# Designing a minibinder for an OmpR/PhoB-type domain-containing protein

The target is an OmpR/PhoB-type domain-containing protein from Enterobacterales.

Target sequence: MDLSQGEDNIYVCGYEIFGEVHYYIDDMLLINISKHGFSRVQLRATMGNLLHYFLKNSPRIYVSDDEIMSEVWERNNLRASSHRLWQVVKELNYKLNEVGVYEEIFSRVNRQSRFSVKKDHIVPLYKRRNK

Starting binder sequence: DPEELLLEMIEFFKQTNSFDDFVEKFKNYDEEELEAFFRKYGDDDSRLFQRASEVFGDREEAEKFLSAFYYLFSLHFIREPEEQ

This is the structural model for those sequences.
């Protein structure tokens, strides 16, 4: 019996940020889709996985450094460090700025080993699976 | 055929030079056919840009087309899924 049928066959394929910027998960593509401000940037694997992690966990409001290093680096057989995390976050913020996201959607919580995420500006994008 | 659809889109945009007319023309095109088209071309920026540049002969016009194309692609997503 094929249990993959039916209307429950939708999935998150990306995120809309501030209504004008899209992140497509499988392509690791940041793109500004506004009529007047088209721009795009392709992210490298670790940076794309980091952005995806922040976006999918935005309903939690906070994500810890340890969770990020575990899920983005260690589960992908990469060595994690706070220095590397800081460096990739800095570069990711620069890439977001390049596509028109000028307000930080995630930032380090002062004196804590965690980040905050502004969930109010992040909207999941869904597609139906091909059957 | 995705290639025929791409040429149709490019020719329409070349004739109208209008973001809004392009989106209106193609927003109701068969969803499964658009999905197949986007799967083939939407993920390969260099391939799509190369084809558009060849037909338009002008980088700036190719970029205007790509802006409208990606906006059209974006309408394909569901933002608030409902129980079904």
């Amino acid at each position: 019996m094929d249990l993959s049928q039916g209307e429950d066959n939708i999935y998150v394929c990306g995120y809309e940020i501030f209504g004008e910027v899209h992140y497509y998960i499988d392509d690791m593509l940041l793109i500004n889709i506004s009529k007047h401000g088209f721009s795009r940037v392709q992210l490298r694997a670790t940076m794309g996985n980091l952005l995806h992690y922040f976006l999918k966990n935005s309903p939690r409001i906070y994500v810890s450094d340890d969770e990020i290093m575990s899920e983005v680096w260690e589960r992908n057989n990469l060595r994690a460090s706070s220095h590397r995390l800081w460096q990739v976050v800095k570069e990711l913020n620069y890439k977001l700025n390049e596509v028109g996201v000028y307000e930080e959607i995630f930032s380090r919580v002062n004196r804590q080993s965690r980040f905050s995420v502004k969930k109010d500006h992040i909207v999941p994008l869904y597609k139906r699976r091909n059957k | 055929d995705p290639e025929e659809l791409l040429l149709e889109m490019i020719e329409f945009f070349k004739q109208t030079n209008s973001f809004d007319d392009f989106v209106e023309k193609f927003k109701n095109y068969d969803e499964e056919e658009l999905e197949a088209f986007f799967r083939k071309y939407g993920d390969d920026d260099s391939r799509l840009f190369q084809r558009a540049s060849e037909v338009f002969g002008d980088r700036e016009e190719a970029e205007k087309f790509l802006s409208a194309f990606y906006y059209l692609f974006s309408l394909h997503f569901i933002r608030e899924p409902e129980e079904q």

All structures here are modelled, and every effect on binding is a prediction untested by experiment.

## Step 1

Q: With the starting binder as the reference, what does Asp43Tyr/Ser67Phe/Ser74Ala do?

A: Computed binding goes down. Replacing Asp43 removes a negative charge near target Asp27, but the variant has no reliable placement. Binder Ser67 lies against target Phe38 in the reference, so a phenyl ring may crowd that spot.

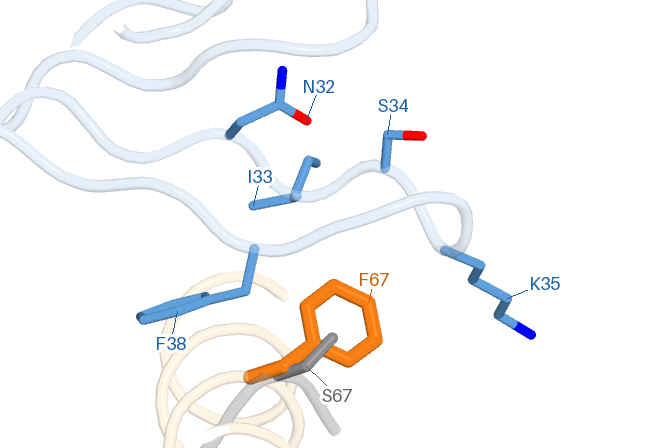
Ser67Phe near target Ile33, Lys35 and Phe38, with the old side chain gray, the new one orange and target residues blue. Only one of the repeated predictions is pictured each time, with dashes for its possible hydrogen bonds; the text counts only contacts that most of the models share.

## Step 2

Q: How does Ser67Val/Tyr70Leu/Gln84Lys fare?

A: It is predicted to be very damaging, and the binder's position becomes uncertain. In the reference, helix 5 lays Tyr70 against target Ile31 and Phe38, while Gln84 only grazes target Glu7. Leucine may cover that hydrophobic patch poorly, and branched valine may not fit where Ser67 does.

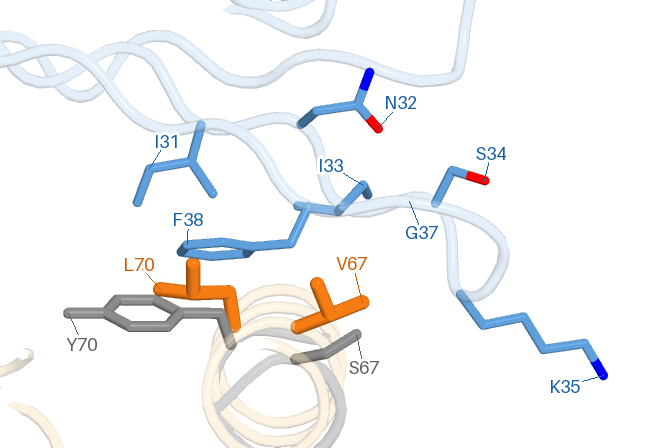
Tyr70Leu/Ser67Val beside target Ile31 and Phe38.

## Step 3

Q: What happens with Leu66Ile/Tyr70Leu/Pro81Asp?

A: Computed binding drops sharply, leaving no dependable complex. Besides losing the Tyr70 ring again, the binder reshapes Leu66, which rests on target Phe38. It also puts a charge where Pro81 meets target Ile10 and Tyr126, probably a poor match for those largely nonpolar neighbours.

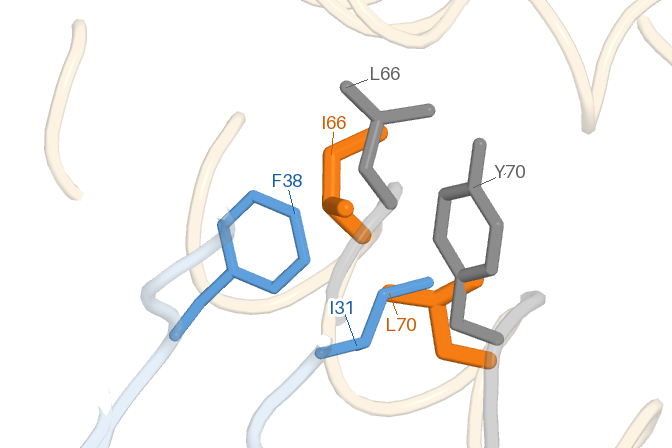
Tyr70Leu/Leu66Ile with target Ile31 and Phe38.

## Step 4

Q: Does Asp45His/Arg79Ser/Pro81Arg help or hurt?

A: The prediction is strongly damaging. In the reference, binder Asp45 forms a salt bridge with target Arg40, and binder Arg79 with target Glu16. Neither replacement keeps the matching charge, a plausible cause, although the variant's own contacts cannot be trusted.

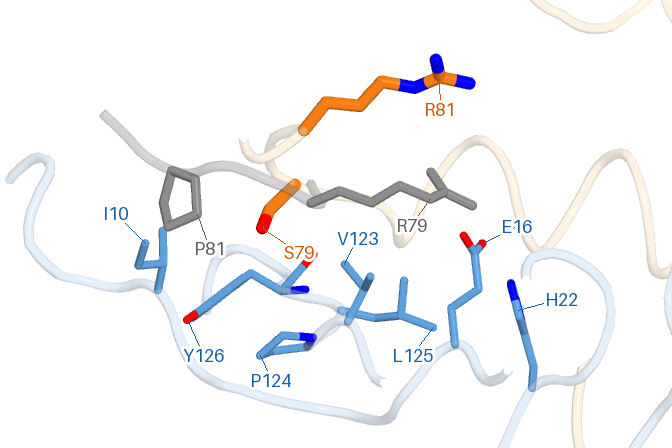
Arg79Ser/Pro81Arg overlaid on the reference pose, near target Ile10, Glu16 and Tyr126.

## Step 5

Q: What follows from Glu35Asp/Phe77Val/Ile78Arg, in helix 3 and the C-terminal loop?

A: Computed binding goes up, and this design becomes the reference. Position 35 loses its salt bridge to target Lys127. Phe77 touches target Cys13, His22, Tyr24, Leu125 and Lys127, whereas valine keeps only Leu125. Arg78 retains the backbone hydrogen bond to target Tyr126 but brings positive charge near target Arg128.

These local changes do not explain the gain. A rearrangement at target Arg40 may contribute: binder Glu63 gains a salt bridge to it as binder Asp45 stops resting against it.

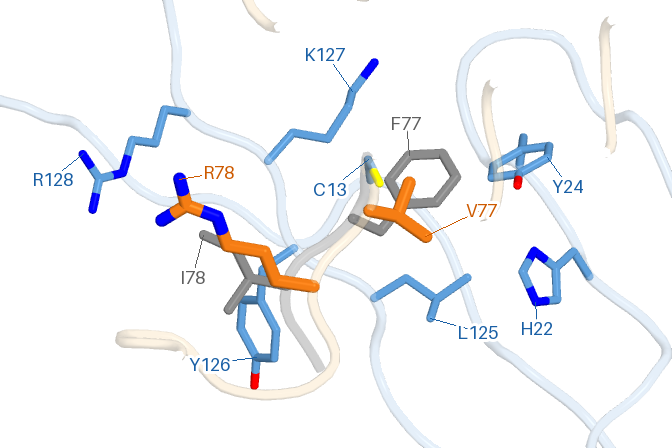
Phe77Val/Ile78Arg among target Tyr24, Leu125, Tyr126 and Arg128.

## Step 6

Q: How does the new reference respond to Asp44Asn/Asp45Glu/Glu63Ala?

A: Its computed binding goes down. The longer Glu45 forms a salt bridge with target Arg40, Ala63 gives one up, and Asn44 merely brushes target Asp27. Binder Arg78 also settles against target Tyr126. Position 63 may be the better place from which to pair with Arg40, though no substitution is tested alone.

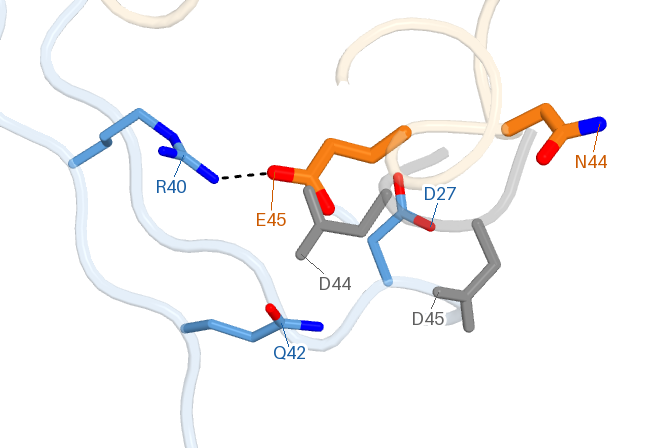
Asp45Glu/Asp44Asn near target Asp27, Arg40 and Gln42, with the old binder overlaid on the new pose.

## Step 7

Q: What is the effect of Val77Ile/Arg78Leu/Glu80Arg?

A: It is predicted to be damaging. Ile77 adds contact with target Tyr24, and Leu78 lies against target Tyr126 without the like charge beside target Arg128. Both look favorable, so the contacts explain little. Binder Arg79 does lose touch with target Val123, while position 80 stays peripheral.

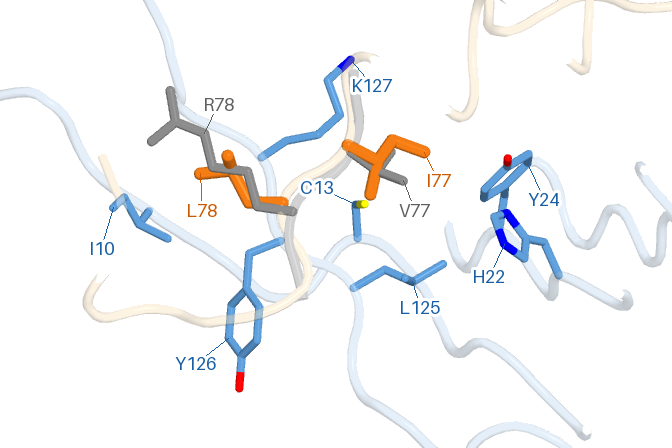
Arg78Leu/Val77Ile beside target Tyr24, Leu125 and Tyr126.

## Step 8

Q: Within helix 5, what does Glu63Tyr/Leu66Ile/Phe73Trp do?

A: Computed binding falls steeply, with no clear docking arrangement. Tyrosine cannot replace Glu63's salt bridge to target Arg40, which binder Leu66 also touches in the reference. Tryptophan may be too bulky where Phe73 meets target Tyr24 and Lys127.

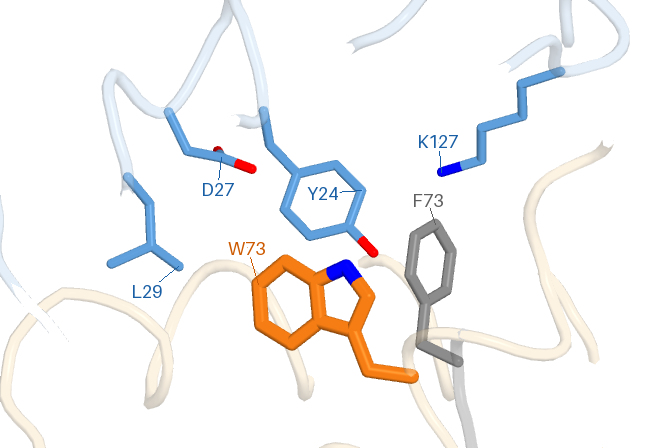
Phe73Trp near target Tyr24, Leu29 and Lys127.

## Step 9

Q: How does the binder take Phe38Trp/Phe49Tyr/Pro81Ala?

A: The set is predicted to be highly damaging, and its bound geometry is unresolved. In the reference, binder Phe38 skims target Lys127, binder Phe49 contacts target Arg40, and binder Pro81 sits on target Tyr126. Larger aromatics could disturb the helices, and alanine could loosen a loop that proline stiffens.

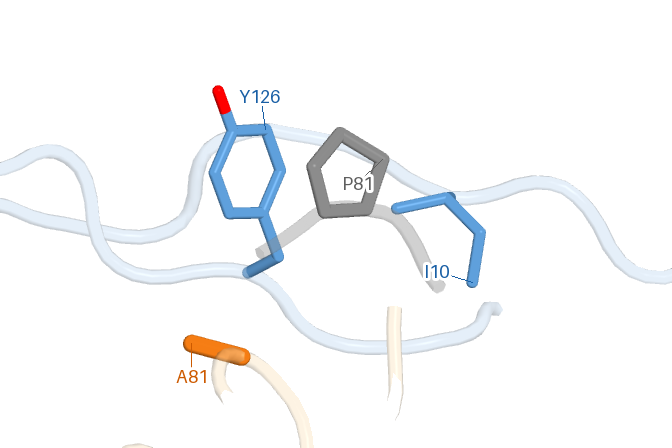
Pro81Ala overlaid on the reference pose, beside target Ile10 and Tyr126.

## Step 10

Q: Which way does Glu32Asn/Asp45Gly/Arg79Ala move binding?

A: Computed binding goes far down, and no trustworthy complex emerges. Glu32 and Asp45 have little or no target contact in the reference, so suspicion falls on losing Arg79, which pairs with target Glu16 and touches target Val123. Glycine might also weaken helix 4.

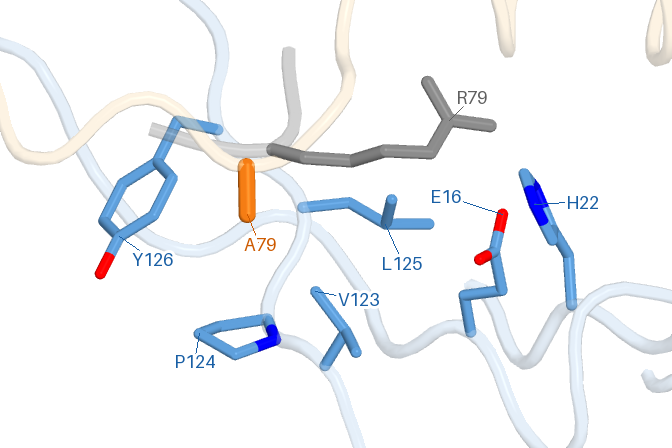
Arg79Ala near target Glu16, Val123 and Leu125.

## Step 11

Q: What comes of Phe19Lys/Phe38Gly/Val77Ile?

A: It is predicted to be severely damaging, with the binder's placement in doubt. Binder Phe19 rests against target Lys35, so lysine there could bring repulsion. Glycine may destabilize helix 3. Any effect of Ile77, replacing the valine on target Leu125, cannot be separated out.

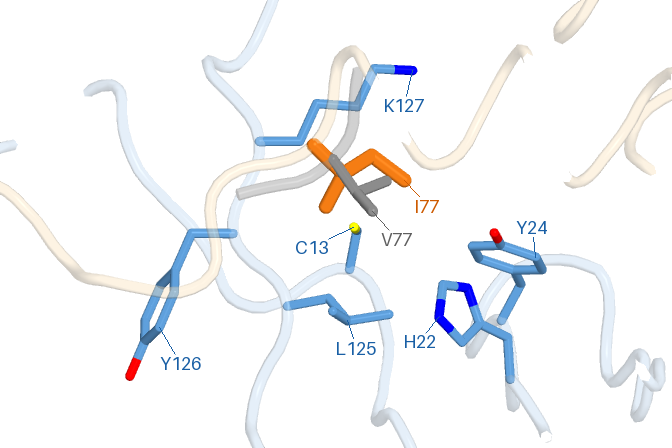
Val77Ile among target Cys13, Tyr24 and Leu125.

## Step 12

Q: Gly42Tyr/Ser67Val/Ser74Met enlarges each residue it changes. What is the result?

A: Computed binding goes down heavily. Gly42 has no lasting target contact in the reference, but Ser67 and Ser74 lie against target Phe38 and Ile33, respectively. Larger side chains may hold helix 5 away from the target, although the variant's model is too uncertain to show this.

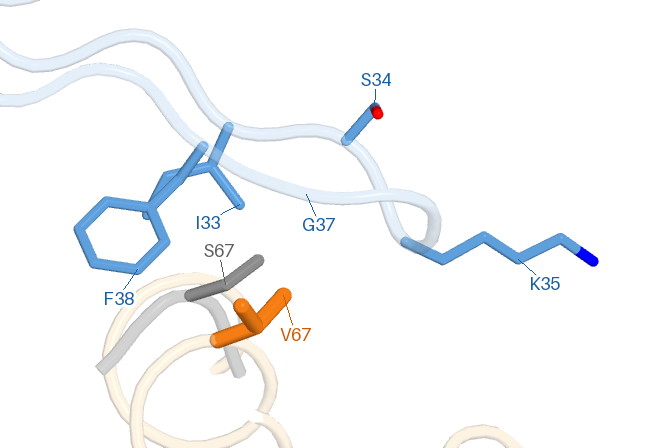
Ser67Val beside target Ile33, Lys35 and Phe38.

## Step 13

Q: How does Arg39Ile/Arg78Trp/Glu82Asp compare with the reference?

A: Computed binding is lower. Trp78 keeps the backbone hydrogen bond and lies against target Tyr126 and Arg128, while binder Val77 gains contact with target Cys13. Ile39 loses a glancing contact with target Lys127, and position 82 stays unengaged. These contacts leave the decline unexplained.

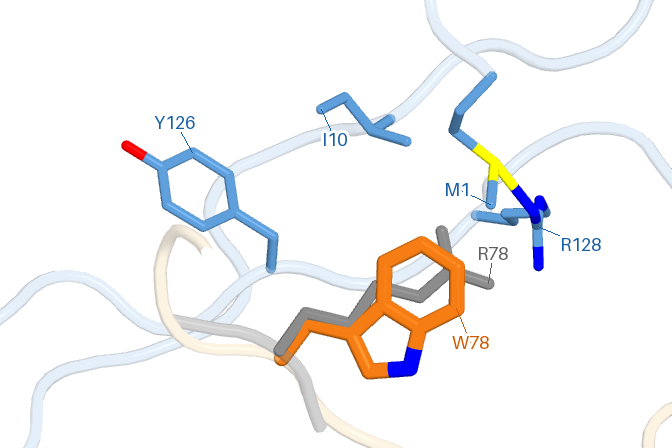
Arg78Trp with target Ile10, Tyr126 and Arg128.

## Step 14

Q: What about Phe19Ile/Ser74Val/Arg78Lys?

A: This combination is predicted to be very damaging and yields no settled pose. Lysine preserves the charge near target Arg128, so the other substitutions seem likelier causes. Isoleucine removes the ring that meets target Lys35, and valine adds a branched side chain, less suited to helices, beside target Ile33.

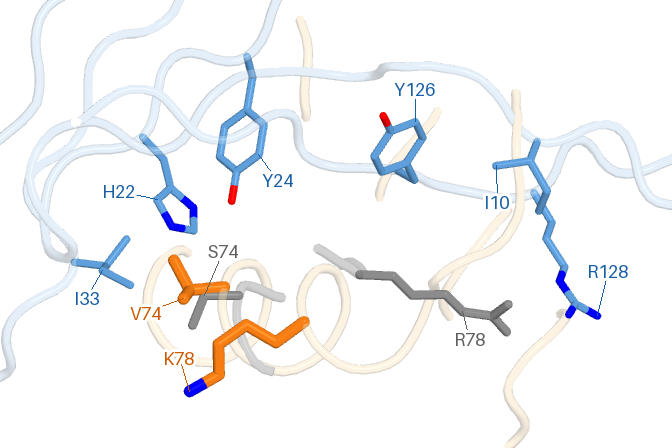
Arg78Lys/Ser74Val overlaid on the reference pose, near target Ile33, Tyr126 and Arg128.

## Step 15

Q: Where does Asp20Pro/Glu32Lys/Arg79Lys lead?

A: Computed binding plunges, and the interface cannot be modelled reliably. Proline removes Asp20's salt bridge with target Lys35 and may distort helix 2. Lys79 stays positive but may not reach target Glu16 as arginine does. Glu32 has no stable target contact to lose.

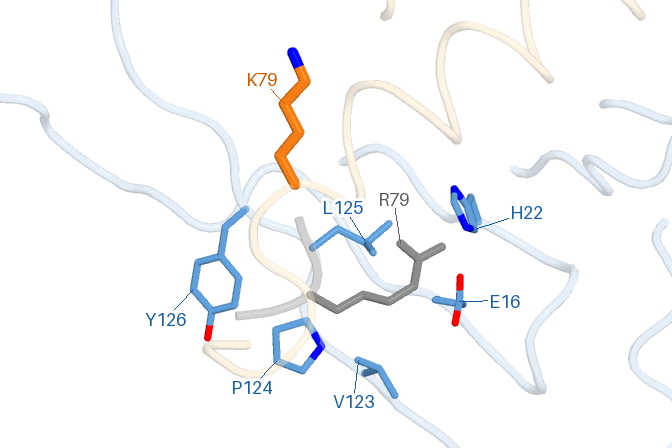
Arg79Lys overlaid on the reference pose, by target Glu16 and Val123.

## Step 16

Q: What is expected from Phe19Pro/Arg78Glu/Arg79Leu?

A: A large fall in computed binding, with no credible placement. Glu78 could in principle attract target Arg128. However, Leu79 cannot form the salt bridge to target Glu16, and Pro19 swaps the ring against target Lys35 for a residue that often disrupts helices.

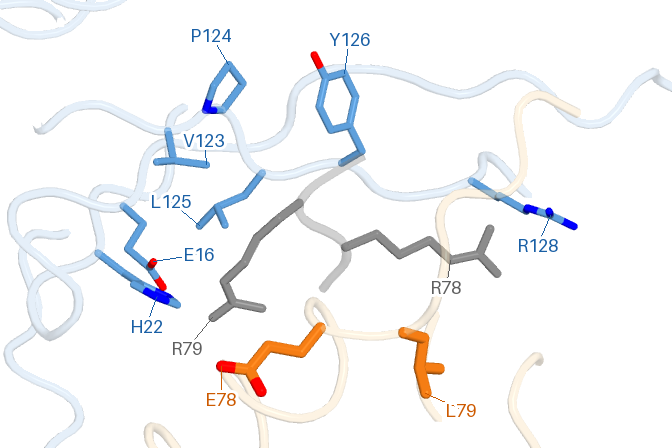
Arg78Glu/Arg79Leu overlaid on the reference pose, near target Glu16, Tyr126 and Arg128.

## Step 17

Q: How does Lys40His/Gly42Pro/Ser74Ala fare?

A: It is predicted to be strongly advantageous and becomes the reference. His40 and Pro42, at previously unengaged positions, only graze target Asn130 and Lys127, respectively. Ala74 rests on target Ile33 as serine does. Elsewhere, binder Tyr71 now meets Ile33 too, and binder Asp45 returns to target Arg40.

Alanine favors helices and suits a nonpolar neighbour, while proline may steady the loop before Asp45. No single substitution can take the credit, and Ser74Ala also appears in the set that lowers computed binding in step 1.

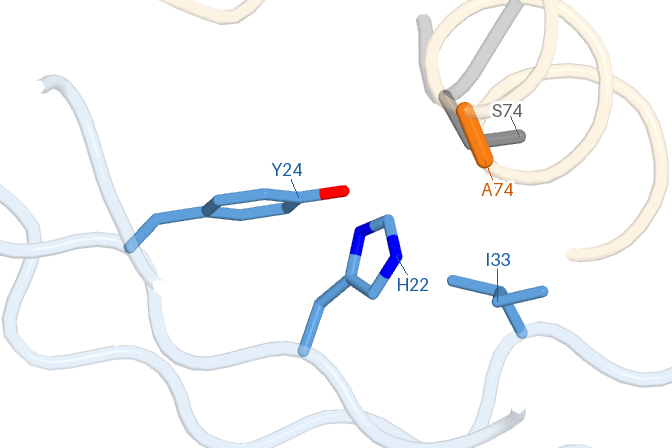
Ser74Ala beside target His22, Tyr24 and Ile33.

## Step 18

Q: What does Arg39Asp/Pro42Ser/Arg78Ile do to this reference?

A: Computed binding goes down sharply. Asp39 gains a salt bridge and Ser42 a hydrogen bond to target Lys127, Ile78 lies against target Tyr126, and the like charges near target Arg128 disappear. Yet binder Asp35 loses its salt bridge to Arg128, and binder Tyr71 and Arg79 part from target Ile33 and Val123, respectively. Those losses, perhaps with a more flexible loop, may outweigh the local gains.

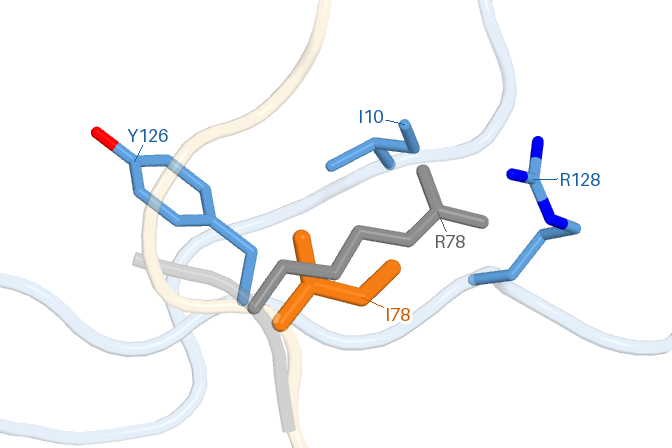
Arg78Ile near target Ile10, Tyr126 and Arg128.

## What the predictions favor

The best design comes from step 17. It carries Glu35Asp/Lys40His/Gly42Pro/Ser74Ala/Phe77Val/Ile78Arg, and its computed binding is far above that of the start.

Final binder sequence: DPEELLLEMIEFFKQTNSFDDFVEKFKNYDEEELDAFFRHYPDDDSRLFQRASEVFGDREEAEKFLSAFYYLFALHVRREPEEQ

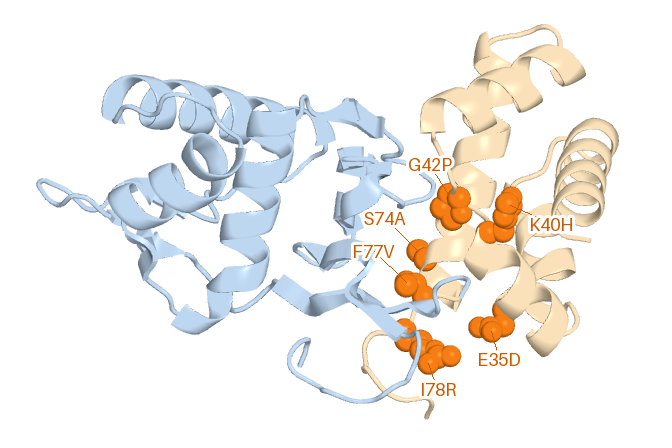
The final complex, with the target pale blue, the binder pale orange and side chains that differ from the start as orange spheres.

The predictions favor a helix 5 that mixes aromatic and small side chains. Binder Tyr70, Tyr71 and Phe73 cover target Tyr24, Leu29, Ile31, Ile33 and Phe38, while binder Ser67 and Ala74 seem to allow a close approach.

Complementary charges surround this patch. Binder Asp20 pairs with target Lys35, binder Asp45 and Glu63 with target Arg40, binder Asp35 and Glu83 with target Arg128, and binder Arg79 with target Glu16. The favored binder also keeps Phe19 against target Lys35, Val77 on target Leu125, Pro81 and the backbone of residue 78 on target Tyr126, and proline at position 42.

Because substitutions come in groups, each warning is an inference. The predictions argue against enlarging binder positions 67 or 74, removing the rings at 19 or 70, and replacing Glu63, Arg79 or Pro81. They also caution against judging by local contacts alone: binder Arg78 sits near a like charge, yet every set that replaces it lowers computed binding.